# Changes at the interface between a nanobody and a VOC domain-containing protein

## Starting design

The target was a VOC domain-containing protein from Actinomycetes, possibly one domain of a longer chain. The binder was a nanobody of 124 residues. Both are numbered sequentially along the chains shown, so nanobody positions do not follow an antibody scheme.

Target sequence: MIGTLRAYALDCPDPVALAGFYAELVGGKIDDEDDEWVELVRDQGPTLAFQRVEGFRAPAWPTQDAPQQAHIDIGVTDIDAAQAQVLALGATLLEDWDGTKGWRVFADPAGHPFCLCAC

Starting nanobody sequence: QVQLVESGGGLVQAGDSLTLSCAASGRTDSIYLMGWFRQHPGKEREFVASILTTSGSTYYADSVKGRFTISRDDVKNMVYLQMNSLKPEDTAVYYCAAWSRDSGRGHHGEFSYWGQGTQVTVSS

Co-folded model of the target and the binder:
């Protein structure tokens, strides 16, 4: 083991706003001393970080025109209730849900795909 | 570590009703989605219906909406498919399936556990 996973960073146009979205999803404490690099510090797991990028362009999903490279996967107890909550917070549902999967795909407010997974 | 056993298949006439049952055993506390698929001769399996074990929300393929009903008895670990107004096109082997996050499949995983299937034949 060479090191510890310290942070996972998402590029976005508004770091404080995106940190607020994920704080509602997974908890943690927002450190916004630097408005170009905002951290969501959690008791467990790596820090989530949000980096301002001028001219940010969201990845496409599911097309490969501007493909997703990675995504966040969030385990939830009641996926129907969780879906309603993330939509109210500004997420969008990315594909028609067909009942054949234990997960659902959304875009966060910056356009990054993420999943809610039943657990 | 989950076993699924279907029952209730058989030969019926068009317009009849039939109830399929699926008994789940083993490590059932990790199952979050259960469902029914069917396979017509020479074709791939197709989705029929599913139910979330947490909320009880149900989902149906368009071809069976209004005719089929999925339900669950979580005390008995049973899933049922009530099939009404059966048509010859419903003739297939029906499979019970379960999705479990603990299978290590994440969202790569489709349904992880499958039953052996039960034949439903609907004659004209």
């Amino acid at each position: 083991m060479i090191g510890t996973l310290r942070a996972y960073a998402l590029d976005c146009p508004d770091p404080v706003a995106l940190a607020g979205f994920y704080a509602e999803l997974v908890g943690g404490k927002i450190d916004d001393e630097d408005d170009e690099w905002v951290e969501l510090v959690r008791d467990q797991g790596p820090t989530l970080a949000f980096q301002r990028v001028e001219g940010f362009r969201a990845p496409a999903w599911p097309t490969q025109d501007a493909p997703q490279q990675a995504h966040i996967d969030i385990g939830v107890t009641d996926i129907d209730a969780a879906q309603a909550q993330v939509l109210a917070l500004g997420a969008t549902l990315l594909e028609d849900w067909d009942g054949t999967k234990g997960w659902r795909v959304f875009a966060d407010p910056a356009g990054h795909p993420f999943c809610l997974c039943a657990c | 570590q989950v076993q699924l056993v279907e029952s209730g298949g058989g030969l019926v006439q068009a317009g009849d009703s039939l109830t399929l049952s699926c008994a789940a055993s083993g490590r059932t506390d990790s199952i979050y989605l259960m469902g029914w698929f069917r396979q017509h001769p020479g074709k791939e399996r197709e989705f029929v219906a599913s139910i979330l074990t947490t909320s009880g929300s149900t989902y149906y393929a368009d071809s069976v909406k209004g005719r089929f009903t999925i339900s669950r008895d979580d005390v008995k670990n049973m899933v049922y498919l009530q099939m009404n107004s059966l048509k010859p096109e419903d003739t297939a082997v029906y499979y019970c399936a379960a999705w479990s996050r603990d299978s290590g499949r994440g969202h790569h995983g489709e349904f992880s556990y499958w039953g052996q299937g039960t034949q439903v034949t609907v004659s004209s």

All structures and all effects on binding described here were computed by prediction models; none was measured at the bench.

In the starting model, the nanobody covered a target surface built from the loop W97 to G102, the strand residues W103, R104, C115 and C117, the start of a helix at I79 and D80, and the chain end at A118 and C119. From CDR1, binder Y32 met A118 and C119, while L33 lay on T100 and K101. Framework F47 and CDR3 F111 both covered T100. In CDR2, S50 hydrogen-bonded to the backbone of G99, and S55, S57 and Y59 all hydrogen-bonded to D80. W99 and H107 of CDR3 reached W103 and its surroundings.

Each round below tested one mutation on the best design so far.

## Round 1: Y59K

Y59K, near the end of CDR2, is expected to enhance affinity. Y59 had hydrogen-bonded to target D80 and R104 and rested against W97 and G99. K59 gave up both hydrogen bonds but kept W97 and G99 and added D98. A likely reason is charge: lysine is positive, and D98 is acidic. Binder H108 also came to rest on W103. Y59K was carried forward.

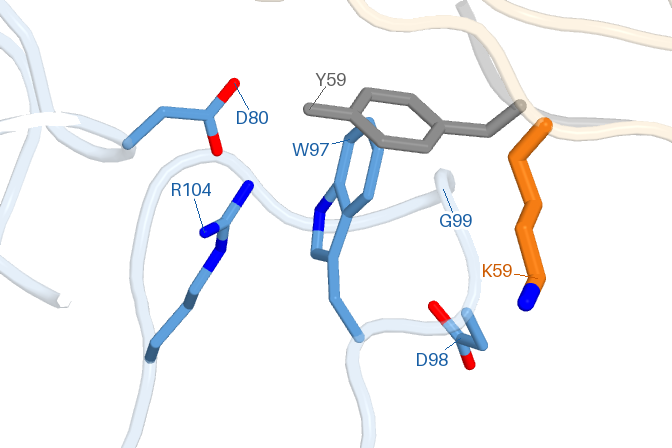
Close-up of Y59K, with the old side chain in gray, the new one in orange and target residues D80, W97, D98, G99 and R104 in blue. Each close-up shows one of several predicted models, with close polar atoms joined by dashes; some don't hold up in repeat predictions, and the text doesn't count them.

## Round 2: S50R

S50R, in CDR2, is expected to reduce affinity greatly. S50 had hydrogen-bonded to the backbone of target G99. With R50 the model gave no reliable placement of the nanobody, so there are no new contacts to compare. Arginine is far larger than serine and charged, and probably did not fit where the small side chain had sat. The best design so far kept S50.

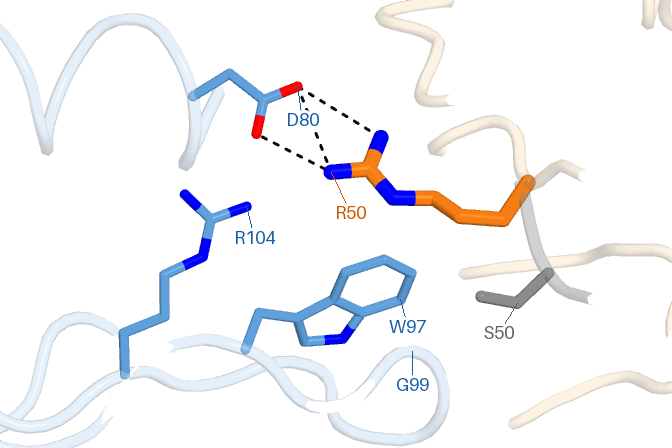
Close-up of S50R with target residues D80, W97, G99 and R104.

## Round 3: L33P

L33P, in CDR1, is expected to reduce affinity greatly. L33 had lain against target K101 in the loop. P33 left the complex without a trustworthy predicted pose. Proline restricts the backbone and has a smaller side chain than leucine, which may have disturbed CDR1, though the contacts cannot show this. L33 was retained.

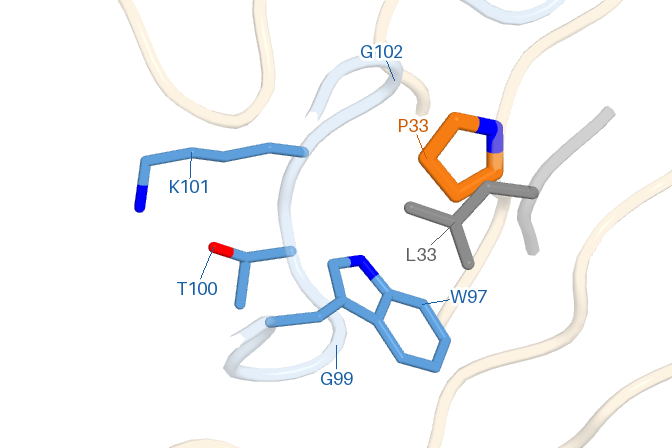
Close-up of L33P with target residues W97, G99, T100, K101 and G102.

## Round 4: S55I

S55I, in CDR2, is expected to reduce affinity greatly. S55 had touched target D80 and hydrogen-bonded to it. I55 yielded no dependable pose. Isoleucine is bulkier than serine and cannot hydrogen-bond through its side chain, so it probably suits a position beside an acidic residue poorly. S55 stayed in the design.

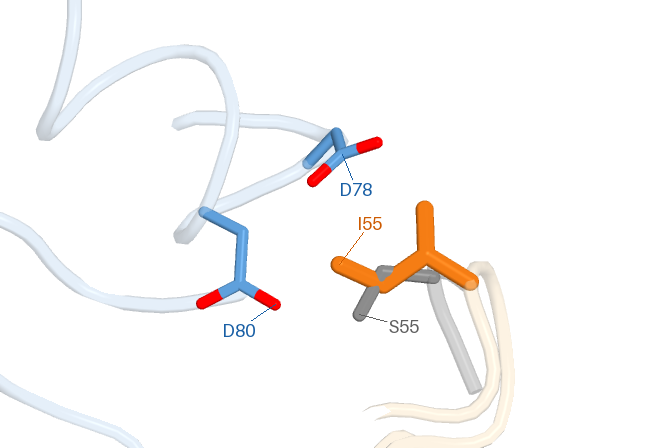
Close-up of S55I, laid onto the earlier design's pose, with target residues D78 and D80.

## Round 5: F111R

F111R, late in CDR3, is expected to reduce affinity greatly. F111 had covered target T100 with its aromatic ring. R111 could not be placed with any confidence. The change swapped a nonpolar ring for a flexible, charged chain, and that loss of nonpolar character is the likeliest cause. F111 was kept.

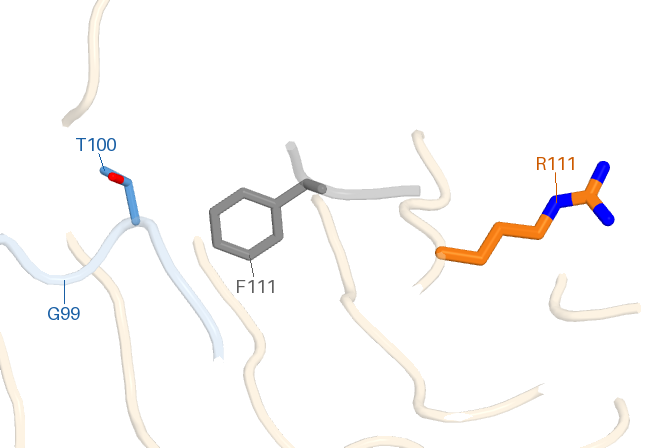
Close-up of F111R, laid onto the earlier design's pose, with target residues G99 and T100.

## Round 6: H107A

H107A, in CDR3, is expected to leave affinity about the same. In this model of the best design so far, H107 made only slight contact with target D73 and C117, and A107 grazed W103 instead. Elsewhere, binder T54 gained a hydrogen bond to the backbone of T77, and W99 reached C117. With so little contact at stake, removing most of the side chain probably cost little. The mutation was not carried forward.

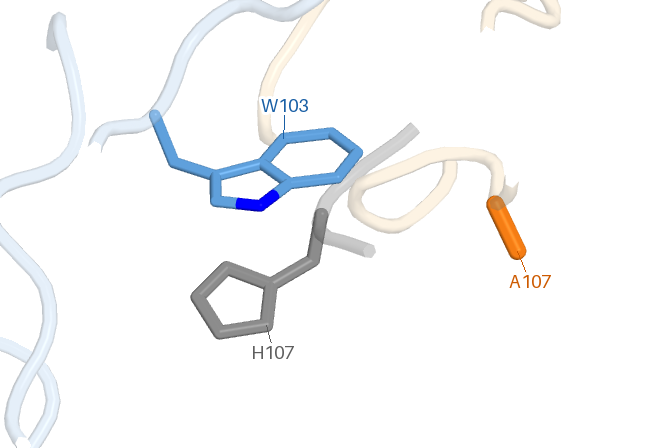
Close-up of H107A, with the old binder laid onto the new pose, and target residue W103.

## Round 7: T54V

T54V, in CDR2, is expected to enhance affinity. T54 had only brushed target T77 and D78; V54 lay firmly against both. W99 also gained contact with C117. Valine is about the size of threonine but lacks its hydroxyl, so the fuller contact may reflect a less polar side chain that is easier to bury. T54V joined Y59K in the best design so far.

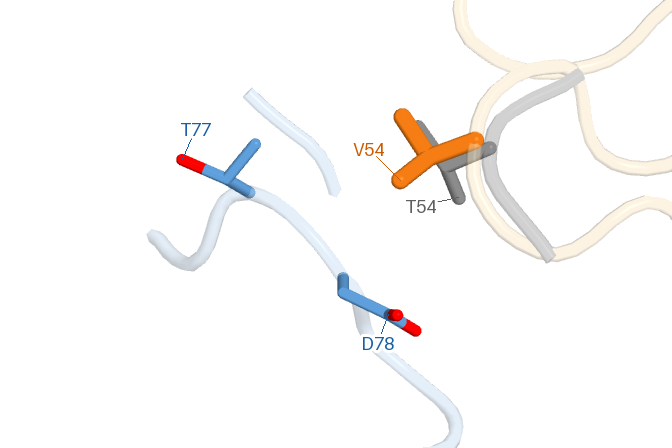
Close-up of T54V with target residues T77 and D78.

## Round 8: L33Y

L33Y returned to CDR1 and is expected to reduce affinity greatly. L33 had rested on target T100 and K101. Y33 kept both, added G102 and hydrogen-bonded to the backbone of T100, so its own contacts improved. Others suffered: binder L52 lost I79, and W99 lost G102 and C117. Tyrosine's greater size may have displaced these neighbors. L33 remained.

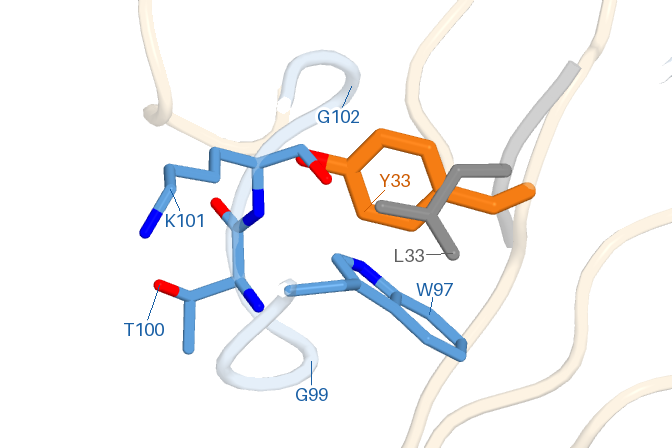
Close-up of L33Y with target residues W97, G99, T100, K101 and G102.

## Round 9: R101I

R101I, in CDR3, is expected to have little effect on affinity. R101 had lain against target C117 and C119, and I101 held the same two residues. Binder W99 lost its contact with A118. The positive charge seems not to have mattered much here, since a nonpolar side chain covered the same surface. R101 was left in place.

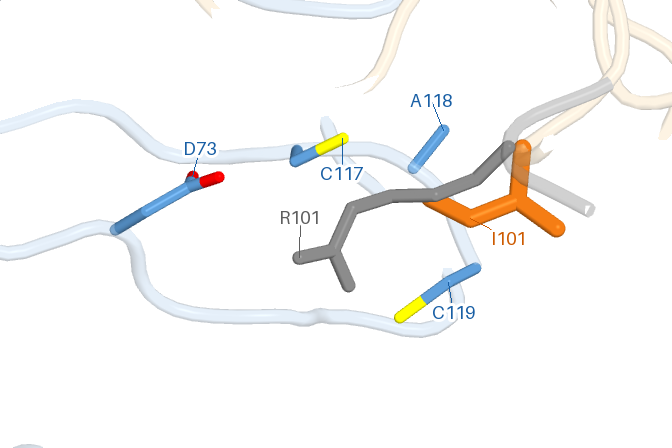
Close-up of R101I with target residues D73, C117, A118 and C119.

## Round 10: H107Y

H107Y, in CDR3, is expected to leave affinity essentially unchanged. This time H107 was modelled with a hydrogen bond to target D73, whereas Y107 had no lasting contact with the target. That the loss cost so little suggests the bond contributed only weakly. H107 stayed.

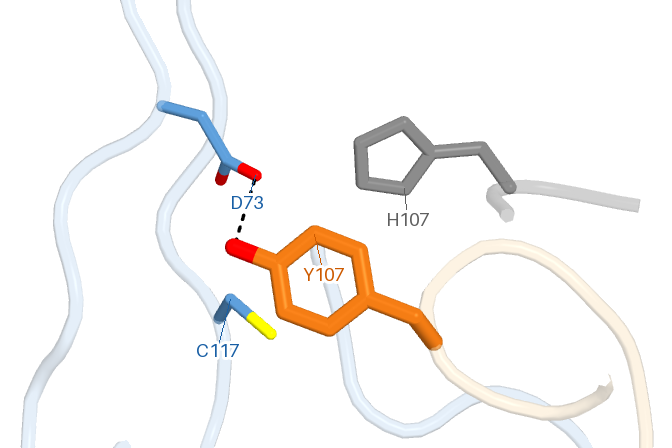
Close-up of H107Y, with the old binder laid onto the new pose, and target residues D73 and C117.

## Round 11: L33I

L33I, in CDR1, is expected to enhance affinity. I33 kept target K101 but lost T100. Around it, binder Y32 moved from C119 to I79, where it also hydrogen-bonded to the backbone, and R101 gained a hydrogen bond to the backbone of T77. Against this, L52 lost I79 and W99 lost C117. Leucine and isoleucine match in size and polarity, so the benefit may lie in these neighboring shifts rather than in residue 33's own contacts. L33I was added to Y59K and T54V.

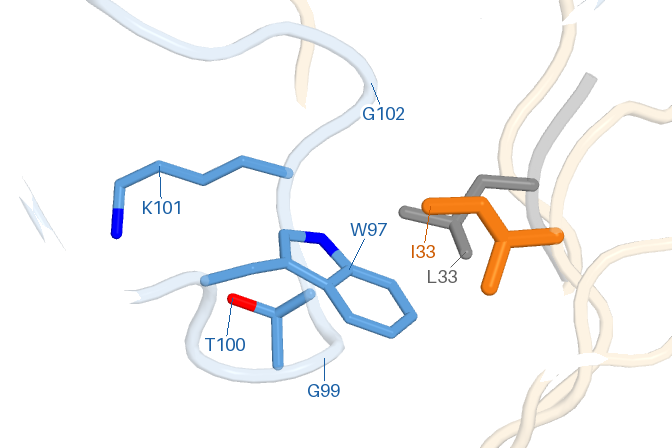
Close-up of L33I with target residues W97, G99, T100, K101 and G102.

## Round 12: S55T

S55T, in CDR2, is expected to reduce affinity greatly. S55 had again touched and hydrogen-bonded to target D80. T55 gave no pose that could be relied on. Threonine keeps a hydroxyl and adds only a methyl group, so the extra bulk is the likely problem. S55 was retained.

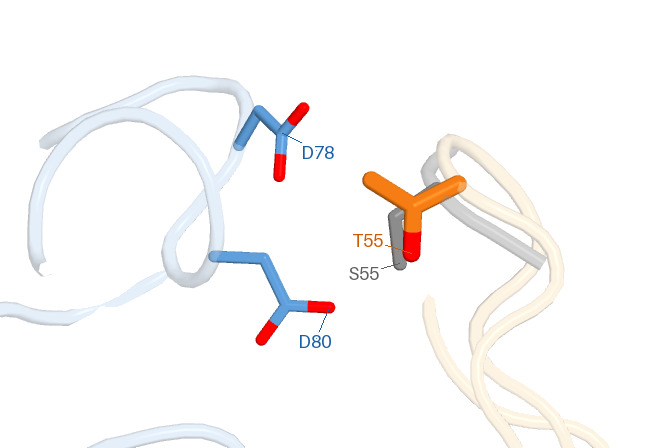
Close-up of S55T, laid onto the earlier design's pose, with target residues D78 and D80.

## Round 13: F111H

F111H, in CDR3, is expected to reduce affinity greatly. F111 had covered target T100, but H111 kept no stable contact with the target. Binder Y32 lost I79 and its backbone hydrogen bond there, moving to G102, while W99 exchanged G102 for T100. Histidine is aromatic but more polar than phenylalanine, which probably suits this nonpolar contact less well. F111 was kept.

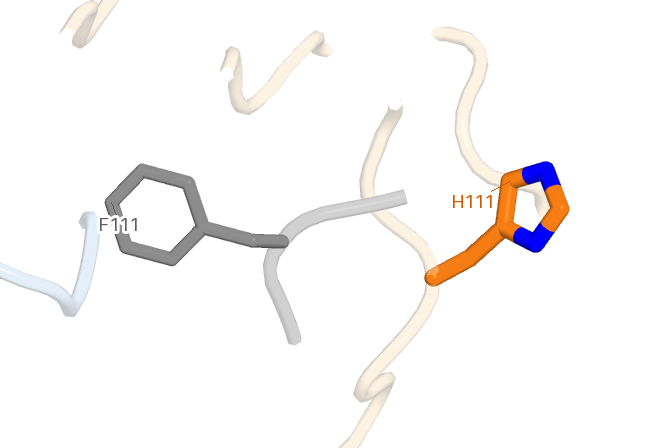
Close-up of F111H, with the old binder laid onto the new pose; no target residue is close enough to be drawn.

## Round 14: Y32I

Y32I, in CDR1, is expected to reduce affinity. Y32 had hydrogen-bonded to the backbone of target I79 and rested on I79 and A118; I32 retained only A118. Binder R101 also lost T77, including its backbone hydrogen bond, and A118, while W99 picked up T100 and K101. Isoleucine has neither tyrosine's hydroxyl nor its ring, which plausibly explains the lost reach to I79. Y32 stayed.

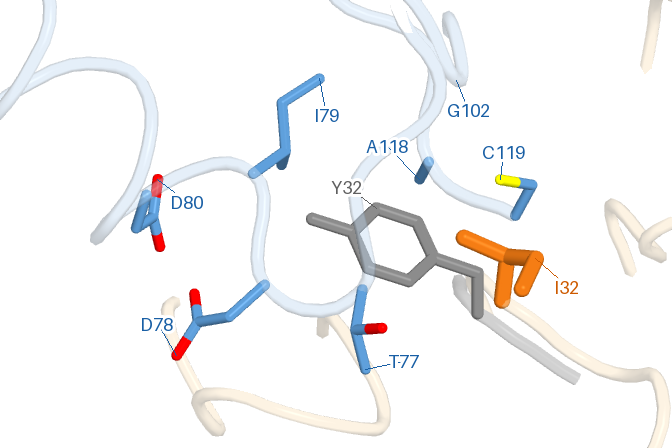
Close-up of Y32I with target residues T77, D78, I79, D80, G102, A118 and C119.

## Round 15: I33M

I33M, in CDR1, is expected to reduce affinity. I33 and M33 both lay against target K101, so the direct contact does not explain the result. Nearby, binder Y32 lost its hydrogen bond to the backbone of I79 and R101 lost its contact with T77, though W99 gained K101. Methionine's longer, more flexible side chain may support these neighbors less well. I33 was kept.

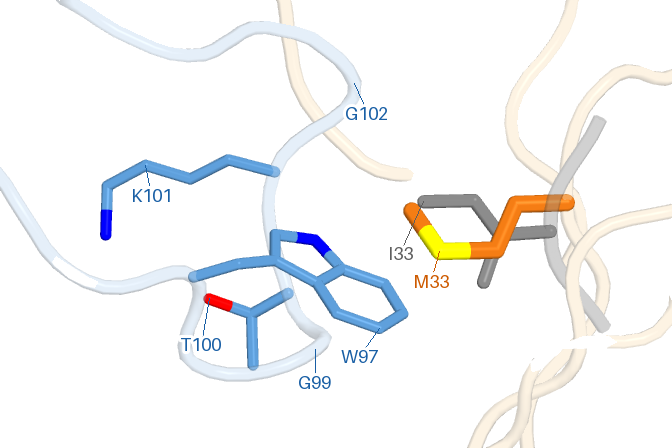
Close-up of I33M with target residues W97, G99, T100, K101 and G102.

## Round 16: R101S

R101S, in CDR3, is expected to make little difference to affinity. R101 had hydrogen-bonded to the backbone of target T77 and touched T77 and A118; S101 touched only C119. Binder Y32 left I79 for C119 and hydrogen-bonded to its backbone instead. This replacement contact may have offset what the smaller side chain gave up. R101 remained.

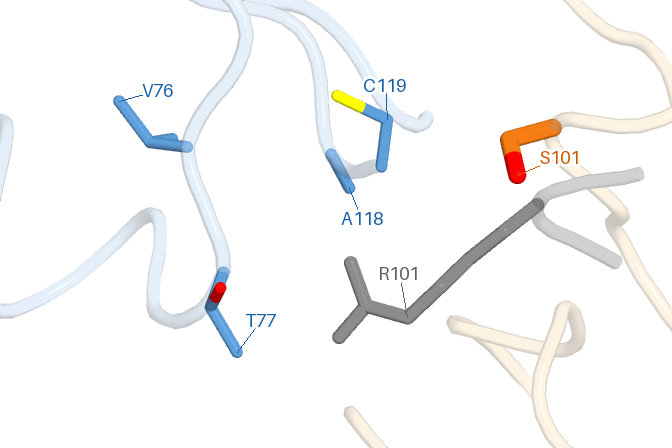
Close-up of R101S with target residues V76, T77, A118 and C119.

## Round 17: F111Y

F111Y, in CDR3, is expected to reduce affinity greatly. Y111 kept the contact with target T100 and even gained a hydrogen bond to the backbone of G99, so the contacts do not account for the loss. Tyrosine differs from phenylalanine only by a hydroxyl, and the added polarity may be poorly tolerated here. F111 was retained.

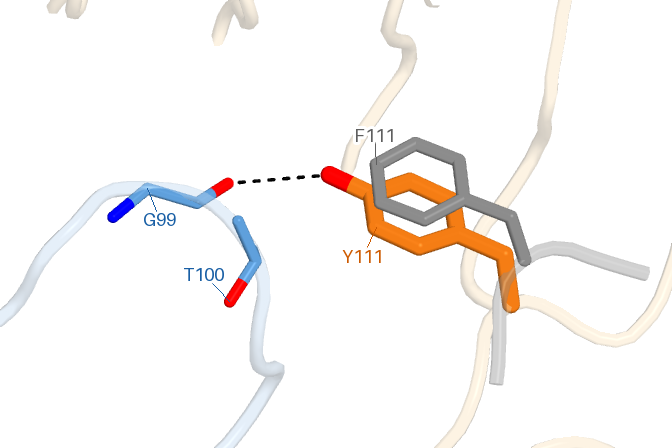
Close-up of F111Y with target residues G99 and T100.

## Final design

The overall best design carried Y59K, T54V and L33I. Together they are expected to enhance affinity greatly over the starting design, although the predicted interface is only moderately confident.

Final nanobody sequence: QVQLVESGGGLVQAGDSLTLSCAASGRTDSIYIMGWFRQHPGKEREFVASILTVSGSTKYADSVKGRFTISRDDVKNMVYLQMNSLKPEDTAVYYCAAWSRDSGRGHHGEFSYWGQGTQVTVSS

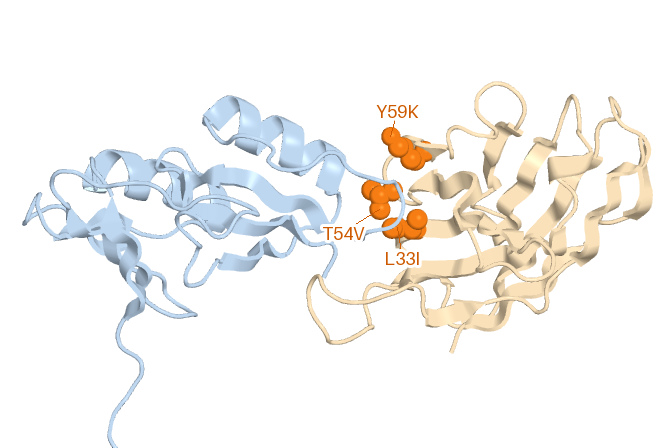
The whole final complex, with the target in pale blue, the binder in pale orange and the side chains that differ from the start as orange spheres.

## What this target wants from a binder

The predictions favor a nonpolar aromatic side chain against target T100. F111 filled that role, and arginine, histidine and tyrosine were all predicted to be much worse, even when tyrosine kept the contact.

Beside D80, they favor a small serine at position 55. Isoleucine and threonine both fared badly, so a hydroxyl alone does not suffice and added bulk is best avoided. Serine also suits position 50, next to G99, where arginine was the only alternative tried.

At position 33, by K101, a compact, branched nonpolar side chain is favored: isoleucine surpassed leucine, while methionine, tyrosine and proline fell short. Tyrosine at position 32 is preferred over isoleucine, probably for its reach to I79.

Two further preferences rest on one substitution each: a positive side chain at position 59, near D98, and a nonpolar one at position 54, against T77 and D78.

Positions 101 and 107 look tolerant, and their hydrogen bonds appear to matter little. New hydrogen bonds are a poor guide by themselves: L33Y and F111Y each gained one and were still predicted to bind far less well.